A phenylalanine on a long, largely hydrophobic helix sits at the heart of this site, where all three helices of a 75-residue minibinder reach it. The target is guanosine-3',5'-bis(diphosphate) 3'-pyrophosphohydrolase from Bacteroidota.

Target sequence: MNTARLFLLYFYLSTITELNNHYLYHMQEILEKAIQIAVNAHFGQTDKTGAPYIFHPLRVMGRVSSTEERIVAVLHDVVEDTSVTFEDLVEAGIPKHLVLILRILTRKVDTPYEGYIEKIGENSVATAVKIADLTDNMDASRLPKITEDDFTRLQKYSESLRYLKSISGIK

Starting binder: SREVDILFDDIESAIKNYIEYADIEDEPLIRELFRVLKKLRGLMREAMANPGDEEVMQKVMDTGAEFKKVLHRLQ

The predicted pose of the binder on its target:
Amino acid sequence: MNTARLFLLYFYLSTITELNNHYLYHMQEILEKAIQIAVNAHFGQTDKTGAPYIFHPLRVMGRVSSTEERIVAVLHDVVEDTSVTFEDLVEAGIPKHLVLILRILTRKVDTPYEGYIEKIGENSVATAVKIADLTDNMDASRLPKITEDDFTRLQKYSESLRYLKSISGIK
Amino acid sequence: SREVDILFDDIESAIKNYIEYADIEDEPLIRELFRVLKKLRGLMREAMANPGDEEVMQKVMDTGAEFKKVLHRLQ
């Protein structure tokens, strides 16, 4: 109707669209960087079957849906299982709020497991990644032999998975 | 006026979210971006209060273009 109002609406819509597009491209570039970091950091590591360890974080990444979830998923074991630090991730360009989530997913030695899972449950991205992580770890088809220790771990994982699914609304 | 403030508050929130998620730390550029946005908000209020004032509308368009240039440099 009037020129000023038309400009306001057009400026608003164009600005929101530009911010959303830049956010999308930025996070996609960060995801590619995160995958590169994980591949380099886990190079030469193997799982219990002797397969390259990198397949675990890649499978976990494939079980989640948002770009932020995928970045966290592919990096979730990097600090725990390699010489890469949280500070290295920030310096490499991983957003600080995602590095904070990686800290949540990295269990401190003196934290009881139930407290660790409860802390994860307070963050939606951490919850989605941990559900995917537990699901991959519970895949018995990849175990060379199922031991009594494996059964004990599977029980713990099953309880944690049920809890996290119940509080997240994931069915 | 209320419409201007609602939409500019939403733009401001979207910018703050982008800055946080992208870990943008160029404080002088961030300050310049919000300075231009505040100037544009004031000009939009004036333009809405004075329909047909072509001089104010030209200032709005010029300041909007300035804002877009600063936004693109943030990225």
């Amino acid at each position: 109707m009037n020129t000023a109002r038309l400009f306001l609406l057009y400026f608003y819509l164009s600005t929101i669209t530009e911010l959303n597009n830049h956010y999308l491209y930025h996070m996609q570039e960060i995801l590619e960087k995160a995958i590169q970091i994980a591949v380099n950091a886990h190079f030469g590591q193997t799982d219990k079957t002797g397969a390259p360890y990198i397949f675990h974080p890649l499978r976990v990444m494939g079980r989640v849906s948002s770009t932020e979830e995928r970045i966290v998923a592919v990096l979730h074991d990097v600090v725990e299982d390699t010489s890469v630090t949280f500070e290295d991730l920030v310096e490499a360009g991983i957003p600080k709020h995602l590095v904070l989530i990686l800290r949540i997913l990295t269990r401190k030695v003196d934290t009881p497991y139930e407290g660790y899972i409860e802390k994860i449950g307070e963050n939606s991205v951490a919850t989605a990644v941990k559900i995917a992580d537990l699901t991959d770890n519970m895949d018995a088809s990849r175990l060379p032999k199922i031991t009594e220790d494996d059964f004990t771990r599977l029980q713990k994982y099953s309880e944690s998975l049920r809890y996290l699914k119940s509080i997240s609304g994931i069915k | 006026s209320r419409e201007v403030d609602i939409l500019f508050d939403d733009i401001e929130s979207a910018i703050k979210n982008y800055i946080e998620y992208a870990d943008i730390e160029d404080e002088p550029l961030i300050r310049e971006l919000f300075r231009v946005l505040k100037k544009l908000r004031g000009l939009m209020r004036e333009a809405m209060a004075n329909p047909g004032d072509e001089e104010v509308m030209q200032k709005v368009m010029d300041t909007g273009a300035e804002f877009k240039k600063v936004l693109h440099r943030l990225q």

Every structure here, like every gain, loss or neutral result, is a computational estimate rather than a measurement.

That phenylalanine, Phe11, forms a nonpolar patch with the target's Phe7, Leu8 and Tyr12. To one side the target presents Ala4 and Arg5, and to the other Glu18, Leu19, His22 and Tyr23, with Lys96 and His97 nearby. All mutations are in the binder, and each step is made on and compared with the working design, the best so far.

The first step changes glutamate 3 to isoleucine, alanine 14 to glycine and methionine 48 to arginine. Glu3 forms a salt bridge with target Arg5, Ala14 grazes target Ile16 and Leu19, and Met48 rests on target Ala4 and Arg5. Status of these mutations: predicted affinity retained, with no change of working design. The bridge goes and Arg48 brings a like charge near target Arg5, so the contacts leave the tolerance unexplained.

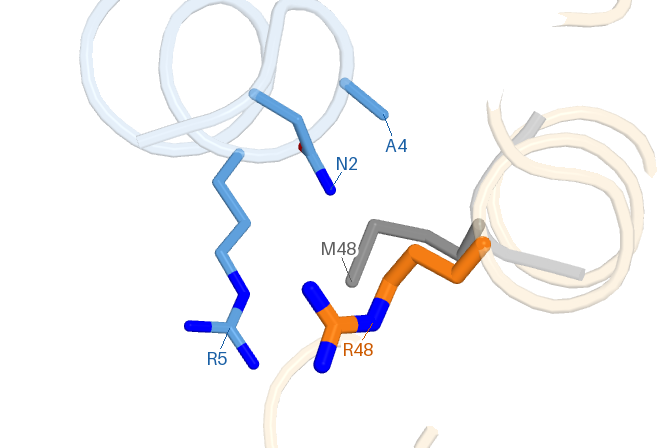
Methionine 48 to arginine beside target Ala4 and Arg5, with the old side chain gray, the new one orange and target residues blue. Each close-up shows one of several predicted models, with close polar atoms joined by dashes; the discussion ignores those that don't recur across predictions.

On helix 3, the next step changes valine 60 to alanine, glycine 64 to serine and lysine 68 to phenylalanine. Val60 touches target Phe7, Gly64 skims target Phe7 and Phe11, and Lys68 bonds to target Ser14 and Glu18. With these mutations the modelled complex stays about as stable, and the working design stands. Ala60 withdraws and Phe68 forfeits the polar bonds, but Ser64 meets both target rings, perhaps compensating.

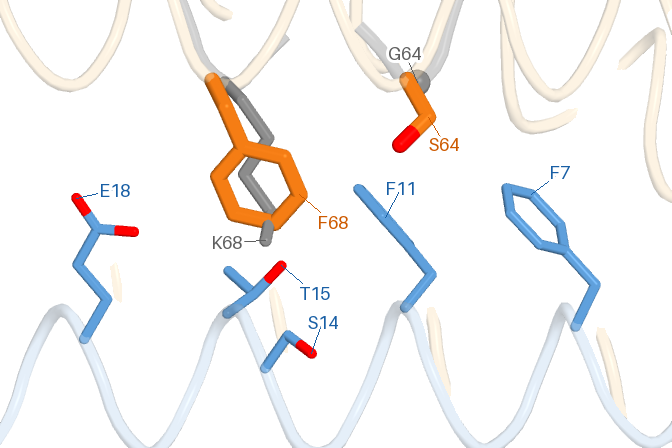
Lysine 68 to phenylalanine and glycine 64 to serine, near target Phe7, Phe11 and Glu18.

Glutamate 3 to serine comes with phenylalanine 67 to tyrosine, replacing the partner of target Arg5 and a ring lying on target Phe11 and Thr15. After these mutations the binder is expected to bind as before, and neither is kept. Ser3 has no lasting contact while Tyr67 preserves the ring's packing, suggesting that this salt bridge contributes little.

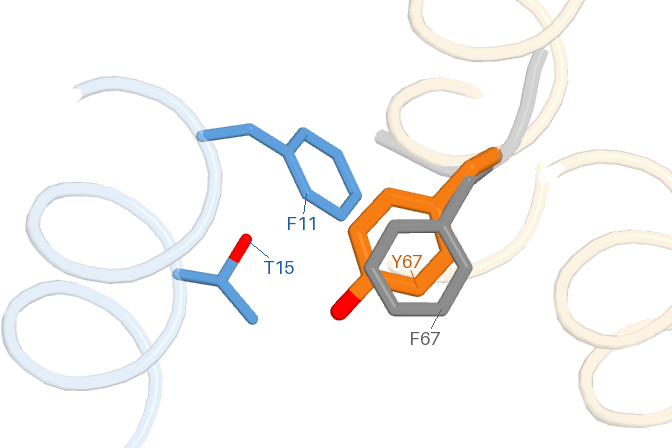
Phenylalanine 67 to tyrosine, against target Phe11 and Thr15.

Next come methionine 44 to glutamate and lysine 68 to histidine. Met44, on helix 2, spans target Ala4, Phe7 and Leu8, and Lys68 pairs with target Glu18. With both mutations, computed binding comes out about equal to the working design, which stays. Glu44 keeps only target Leu8, but His68 hydrogen-bonds to target Ser14 and Thr15, possibly offsetting the losses.

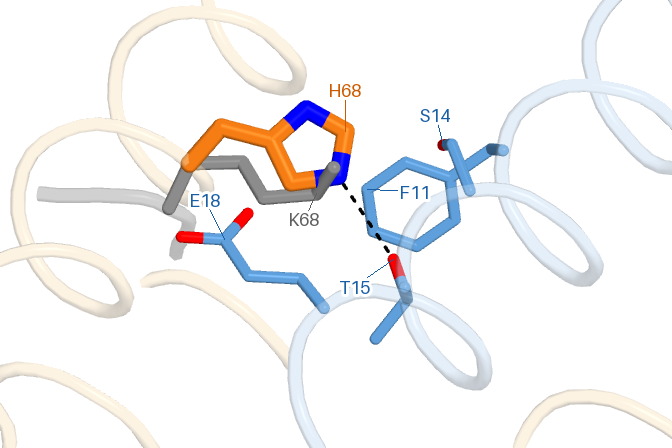
Lysine 68 to histidine, near target Ser14, Thr15 and Glu18.

The fifth step combines tyrosine 21 to lysine, glutamate 25 to aspartate and phenylalanine 67 to tyrosine. Tyr21, late in helix 1, lies against target Tyr23 and His97; the loop residue Glu25 pairs with target Lys96; Phe67 covers target Phe11 and Thr15. All told, this variant is predicted to bind more strongly, and it becomes the working design. Lys21 keeps the tyrosine's neighbors and adds a salt bridge to target Glu68, while Asp25 disengages and Tyr67 packs as before. Lysine's nonpolar stem and charged tip plausibly suit this spot, though its effect is not isolated.

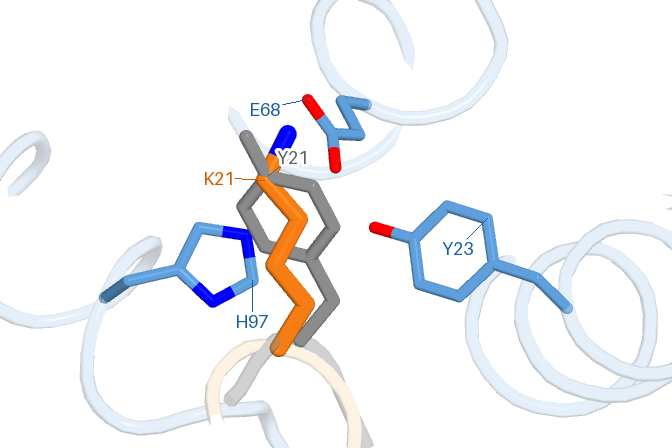
Tyrosine 21 to lysine, among target Tyr23, Glu68 and His97.

Glutamate 3 to tryptophan and lysine 21 to threonine then replace the partners of target Arg5 and Glu68. The thing to know about this pair is that it greatly weakens the modelled interaction, and it is dropped. Both salt bridges vanish. Since position 3 has tolerated other replacements, the short, uncharged Thr21 is the likelier cause, although tryptophan's bulk may contribute.

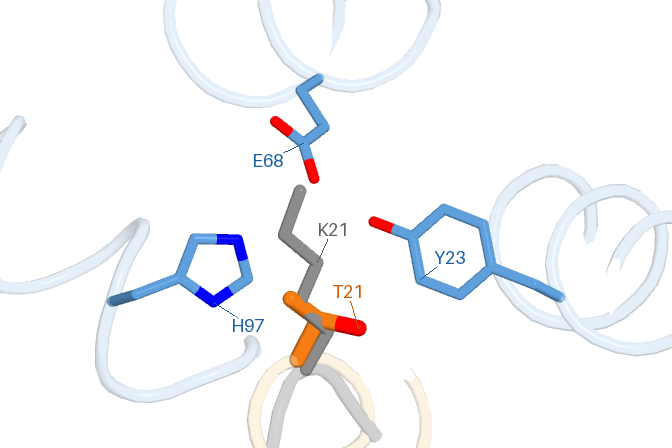
Lysine 21 to threonine, among target Tyr23, Glu68 and His97.

The following step changes glutamate 3 to isoleucine, leucine 37 to tyrosine and valine 60 to phenylalanine, at positions touching target Arg5, Phe11 and Phe7 respectively. Status of the trio: predicted affinity sharply diminished, so none is retained. Ile3 and Tyr37 make no stable contact, Phe60 shifts to target Ala4 and Phe11, and binder Asp10 loses its hydrogen bond to target Tyr12. Two added rings may overcrowd a closely fitted surface.

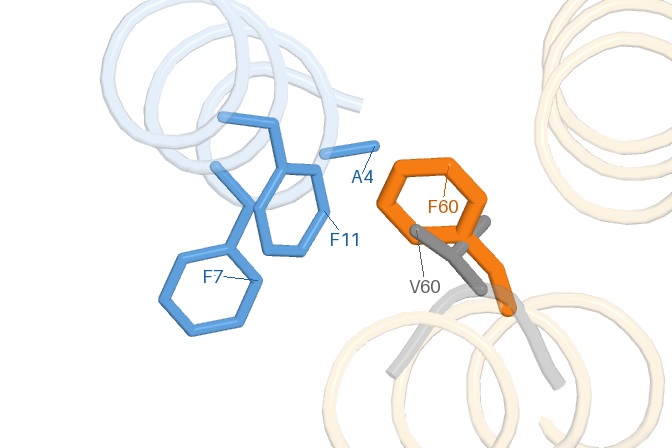
Valine 60 to phenylalanine, near target Ala4, Phe7 and Phe11.

Leucine 7 to arginine is paired with leucine 40 to serine. Leu7, on helix 1, nestles against target Leu8 and Tyr12, and Leu40, on helix 2, against target Phe11. Owing to these mutations the predicted complex weakens severely, and they are discarded. No reliable binding arrangement emerges, but charged or small polar groups are probably poor partners for this hydrophobic patch.

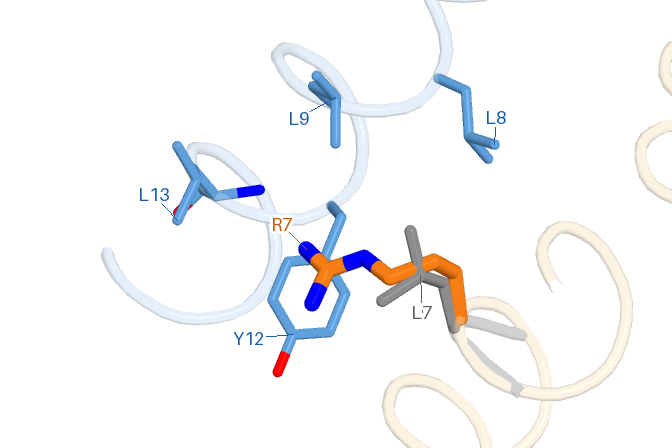
Leucine 7 to arginine, superimposed on the working design's pose near target Leu8 and Tyr12.

Leucine 7 to glutamate and lysine 21 to tryptophan alter the same contact with target Leu8 and Tyr12, along with the bridge to target Glu68. After these mutations the binder is expected to bind far more loosely, and the working design stands. Its placement is again uncertain; burying an acid, losing the lysine's charge, or both could be responsible.

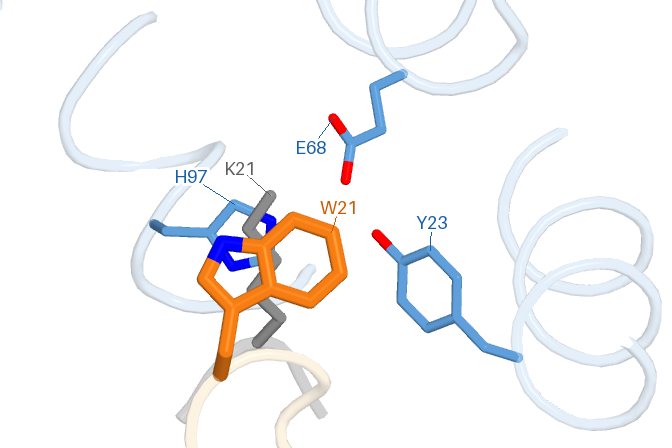
Lysine 21 to tryptophan, with target Tyr23, Glu68 and His97.

The tenth step returns tyrosine 67 to phenylalanine and changes glutamine 75 to methionine. Tyr67 sits on target Phe11 and Thr15, and the terminal Gln75 on target His22. With this pair, computed binding comes out stronger, and both are carried forward. Phe67 keeps the same partners, binder Lys68 gains packing against them, and Met75 stretches across target Glu18, Leu19 and His22. Broader nonpolar coverage may explain the gain, to which either mutation could contribute.

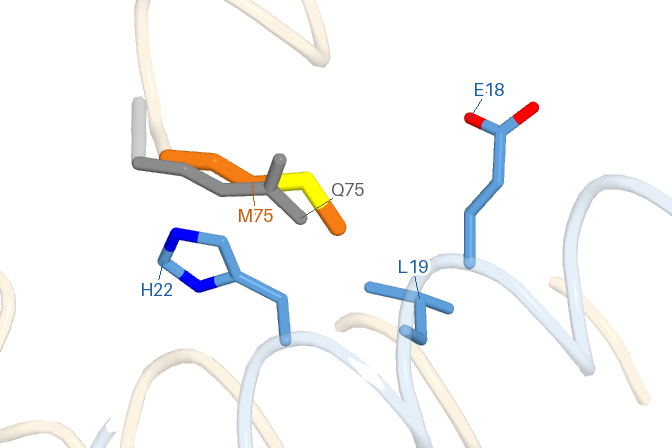
Glutamine 75 to methionine, beside target Glu18, Leu19 and His22.

Tyrosine 18 to arginine accompanies aspartate 23 to leucine. Tyr18, on helix 1, covers target Leu19, His22 and Tyr23, while the loop residue Asp23 hydrogen-bonds to the backbone of target Lys96. All told, the variant is predicted to bind much more weakly and is set aside. Arg18 bonds to target Leu19 and Asn20, and Leu23 moves to target Tyr23 and His26. These contacts apparently cannot replace the aromatic packing and the loop's anchor.

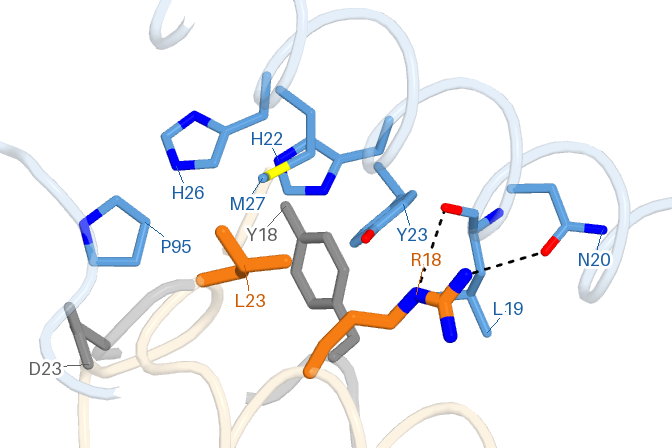
Tyrosine 18 to arginine and aspartate 23 to leucine, near target Leu19, His22, Tyr23 and His26.

Leucine 7 to phenylalanine and aspartate 23 to serine revisit the contacts with target Leu8 and Tyr12 and with target Lys96. The thing to know about these mutations is that they weaken the computed interaction, so neither stays. Binder Phe7 keeps the leucine's partners whereas Ser23 lets go, which points tentatively to the lost backbone bond.

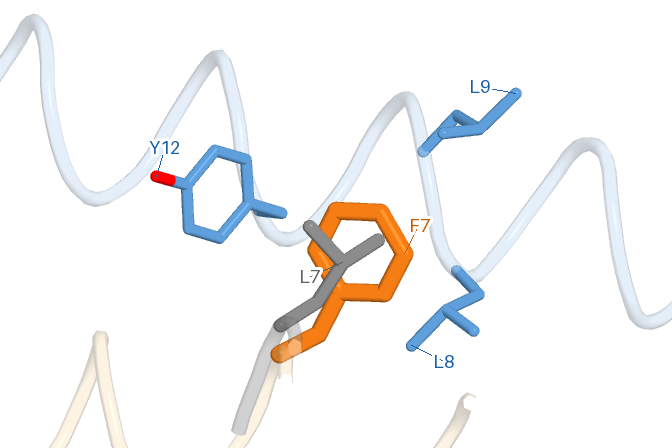
Leucine 7 to phenylalanine, beside target Leu8, Leu9 and Tyr12.

Next are lysine 21 to tyrosine, methionine 44 to threonine and proline 51 to threonine. Lys21 lies on target Tyr23 and His97, its salt bridge absent from the current model; Met44 spans target Ala4, Phe7 and Leu8; Pro51, in a loop, brushes target Asn2. Status of this set: predicted affinity greatly diminished, and nothing kept. Tyr21 retains the packing, Thr44 reaches only target Leu8, and Thr51 settles against target Asn2. Lost charge, reduced coverage of target Phe7 or a looser loop might each matter.

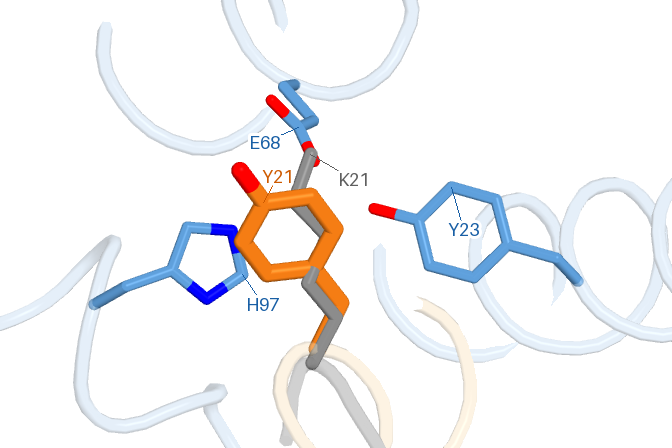
Lysine 21 to tyrosine, among target Tyr23, Glu68 and His97.

Glutamate 3 to leucine and methionine 44 to valine replace the partner of target Arg5 and the side chain across target Ala4, Phe7 and Leu8. The modelled complex stays intact much as before, and the working design is unchanged. Leu3 touches target Leu8, and Val44 only target Phe7. Binder Leu40 now also meets that ring, perhaps covering for the shorter residue.

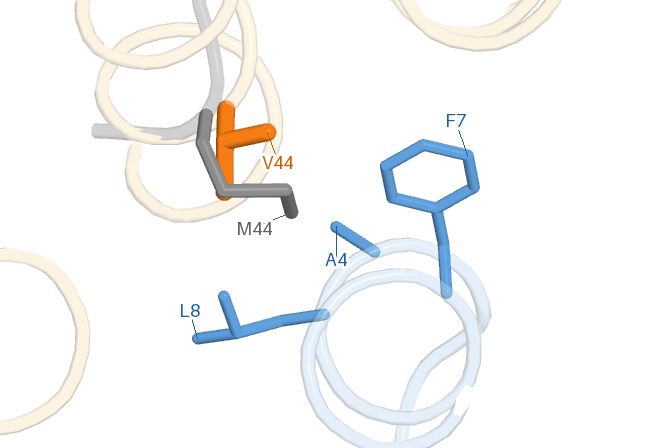
Methionine 44 to valine, near target Ala4, Phe7 and Leu8.

The fifteenth step changes aspartate 23 to tyrosine and methionine 57 to isoleucine. Asp23 holds target Lys96, and Met57, on helix 3, contacts target Thr3, Ala4 and Phe7. After these mutations the binder is expected to bind much more loosely, and both are dropped. Binder Tyr23 lies along target Gly93 through Lys96 and bonds to their backbone, while Ile57 keeps only target Ala4. Methionine's reach may be missed, or the aspartate may matter in ways the contacts conceal.

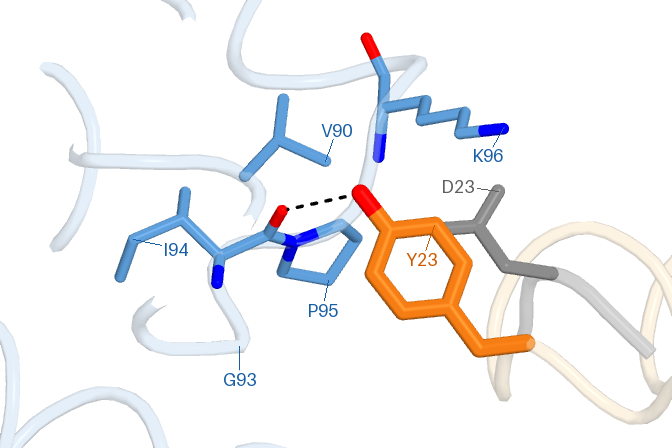
Aspartate 23 to tyrosine, along target Gly93, Ile94, Pro95 and Lys96.

Glutamate 3 to aspartate and isoleucine 15 to valine shorten two helix 1 residues, one paired with target Arg5 and one now just grazing target Leu19. With these mutations, predicted binding comes out about equal, and the working design stays. Both contacts survive, as seems reasonable for conservative changes.

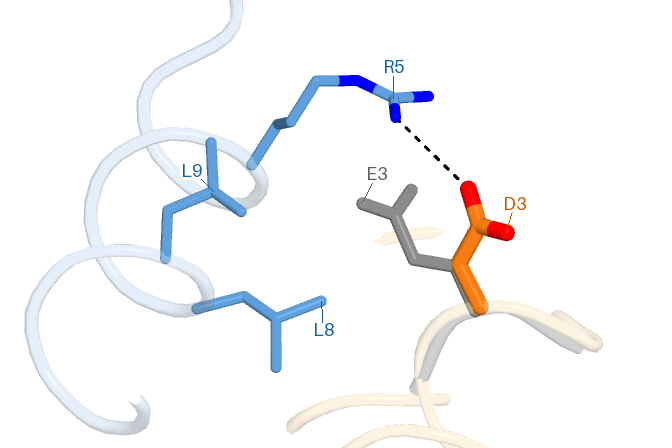
Glutamate 3 to aspartate, near target Arg5 and Leu8.

Leucine 7 to phenylalanine is then joined by lysine 21 to glutamate. Leu7 meets target Leu8 and Tyr12, and Lys21 meets target Tyr23 and His97. All told, the variant is computed to bind far more weakly and is not kept. Binder Phe7 adds target Leu9, and Glu21 preserves the packing but puts an acid near target Glu68. Repulsion could explain why this loss exceeds that of the earlier variant with phenylalanine at position 7.

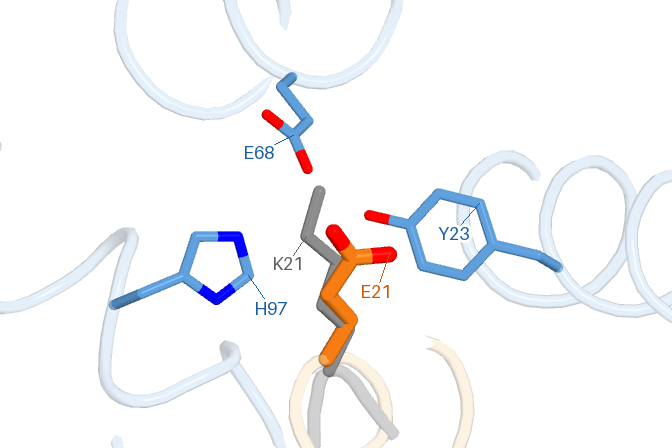
Lysine 21 to glutamate, among target Tyr23, Glu68 and His97.

Alanine 22 to methionine, at the end of helix 1, and glycine 52 to aspartate, in a loop, change residues with no lasting target contact. The thing to know about this pair is that it strengthens the predicted interaction, and both are adopted. Met22 reaches target Tyr23 and His26, while Asp52 remains unengaged. A flexible nonpolar chain against those rings is the likelier explanation, though the mutations are not tested apart.

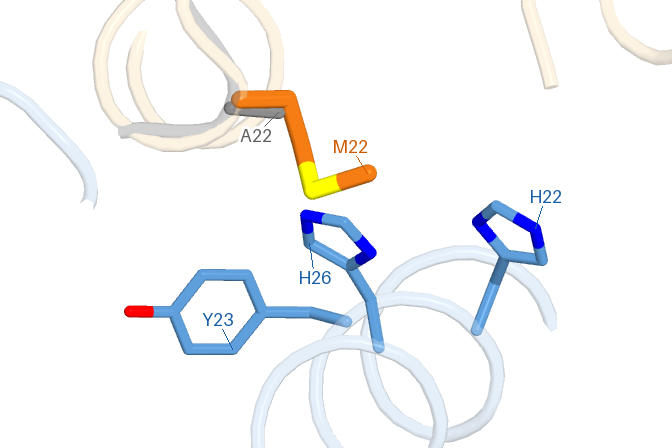
Alanine 22 to methionine, beside target His22, Tyr23 and His26.

This variant is the best overall, predicted to bind far better than the start. It carries tyrosine 21 to lysine, alanine 22 to methionine, glutamate 25 to aspartate, glycine 52 to aspartate and glutamine 75 to methionine.

Final binder: SREVDILFDDIESAIKNYIEKMDIDDEPLIRELFRVLKKLRGLMREAMANPDDEEVMQKVMDTGAEFKKVLHRLM

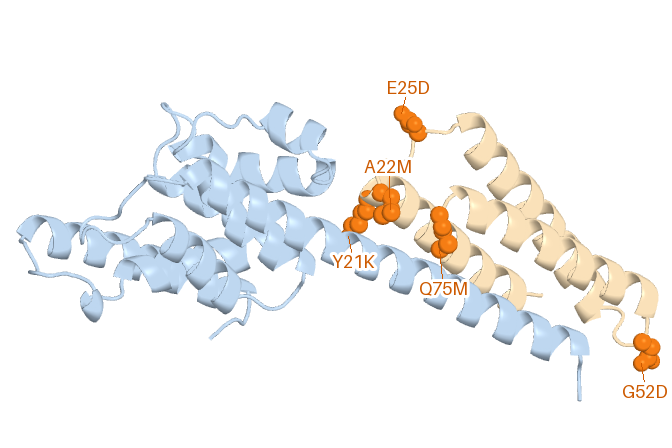
The final complex, with the target pale blue, the binder pale orange and side chains that differ from the start as orange spheres.

The predictions favor a fitted hydrophobic face against target Phe7, Leu8, Phe11 and Tyr12, supplied by binder residues including Leu7, Leu37, Leu40, Met57, Val60 and an aromatic ring at 67. Around target His22 and Tyr23, they favor the binder's aromatic Tyr18 and flexible, nonpolar Met22 and Met75. The preferred polar anchors are Lys21, within reach of target Glu68, and Asp23, on the backbone of target Lys96.

Binder positions 3 and 68 accept several side chains, as does 44 in some combinations. Because the mutations come in groups, the cautions are inferences: the predictions disfavor charge at binder position 7, a small polar residue at 40, added rings at 37 and 60 together, and replacement of the binder's Tyr18, Lys21, Asp23 or Met57.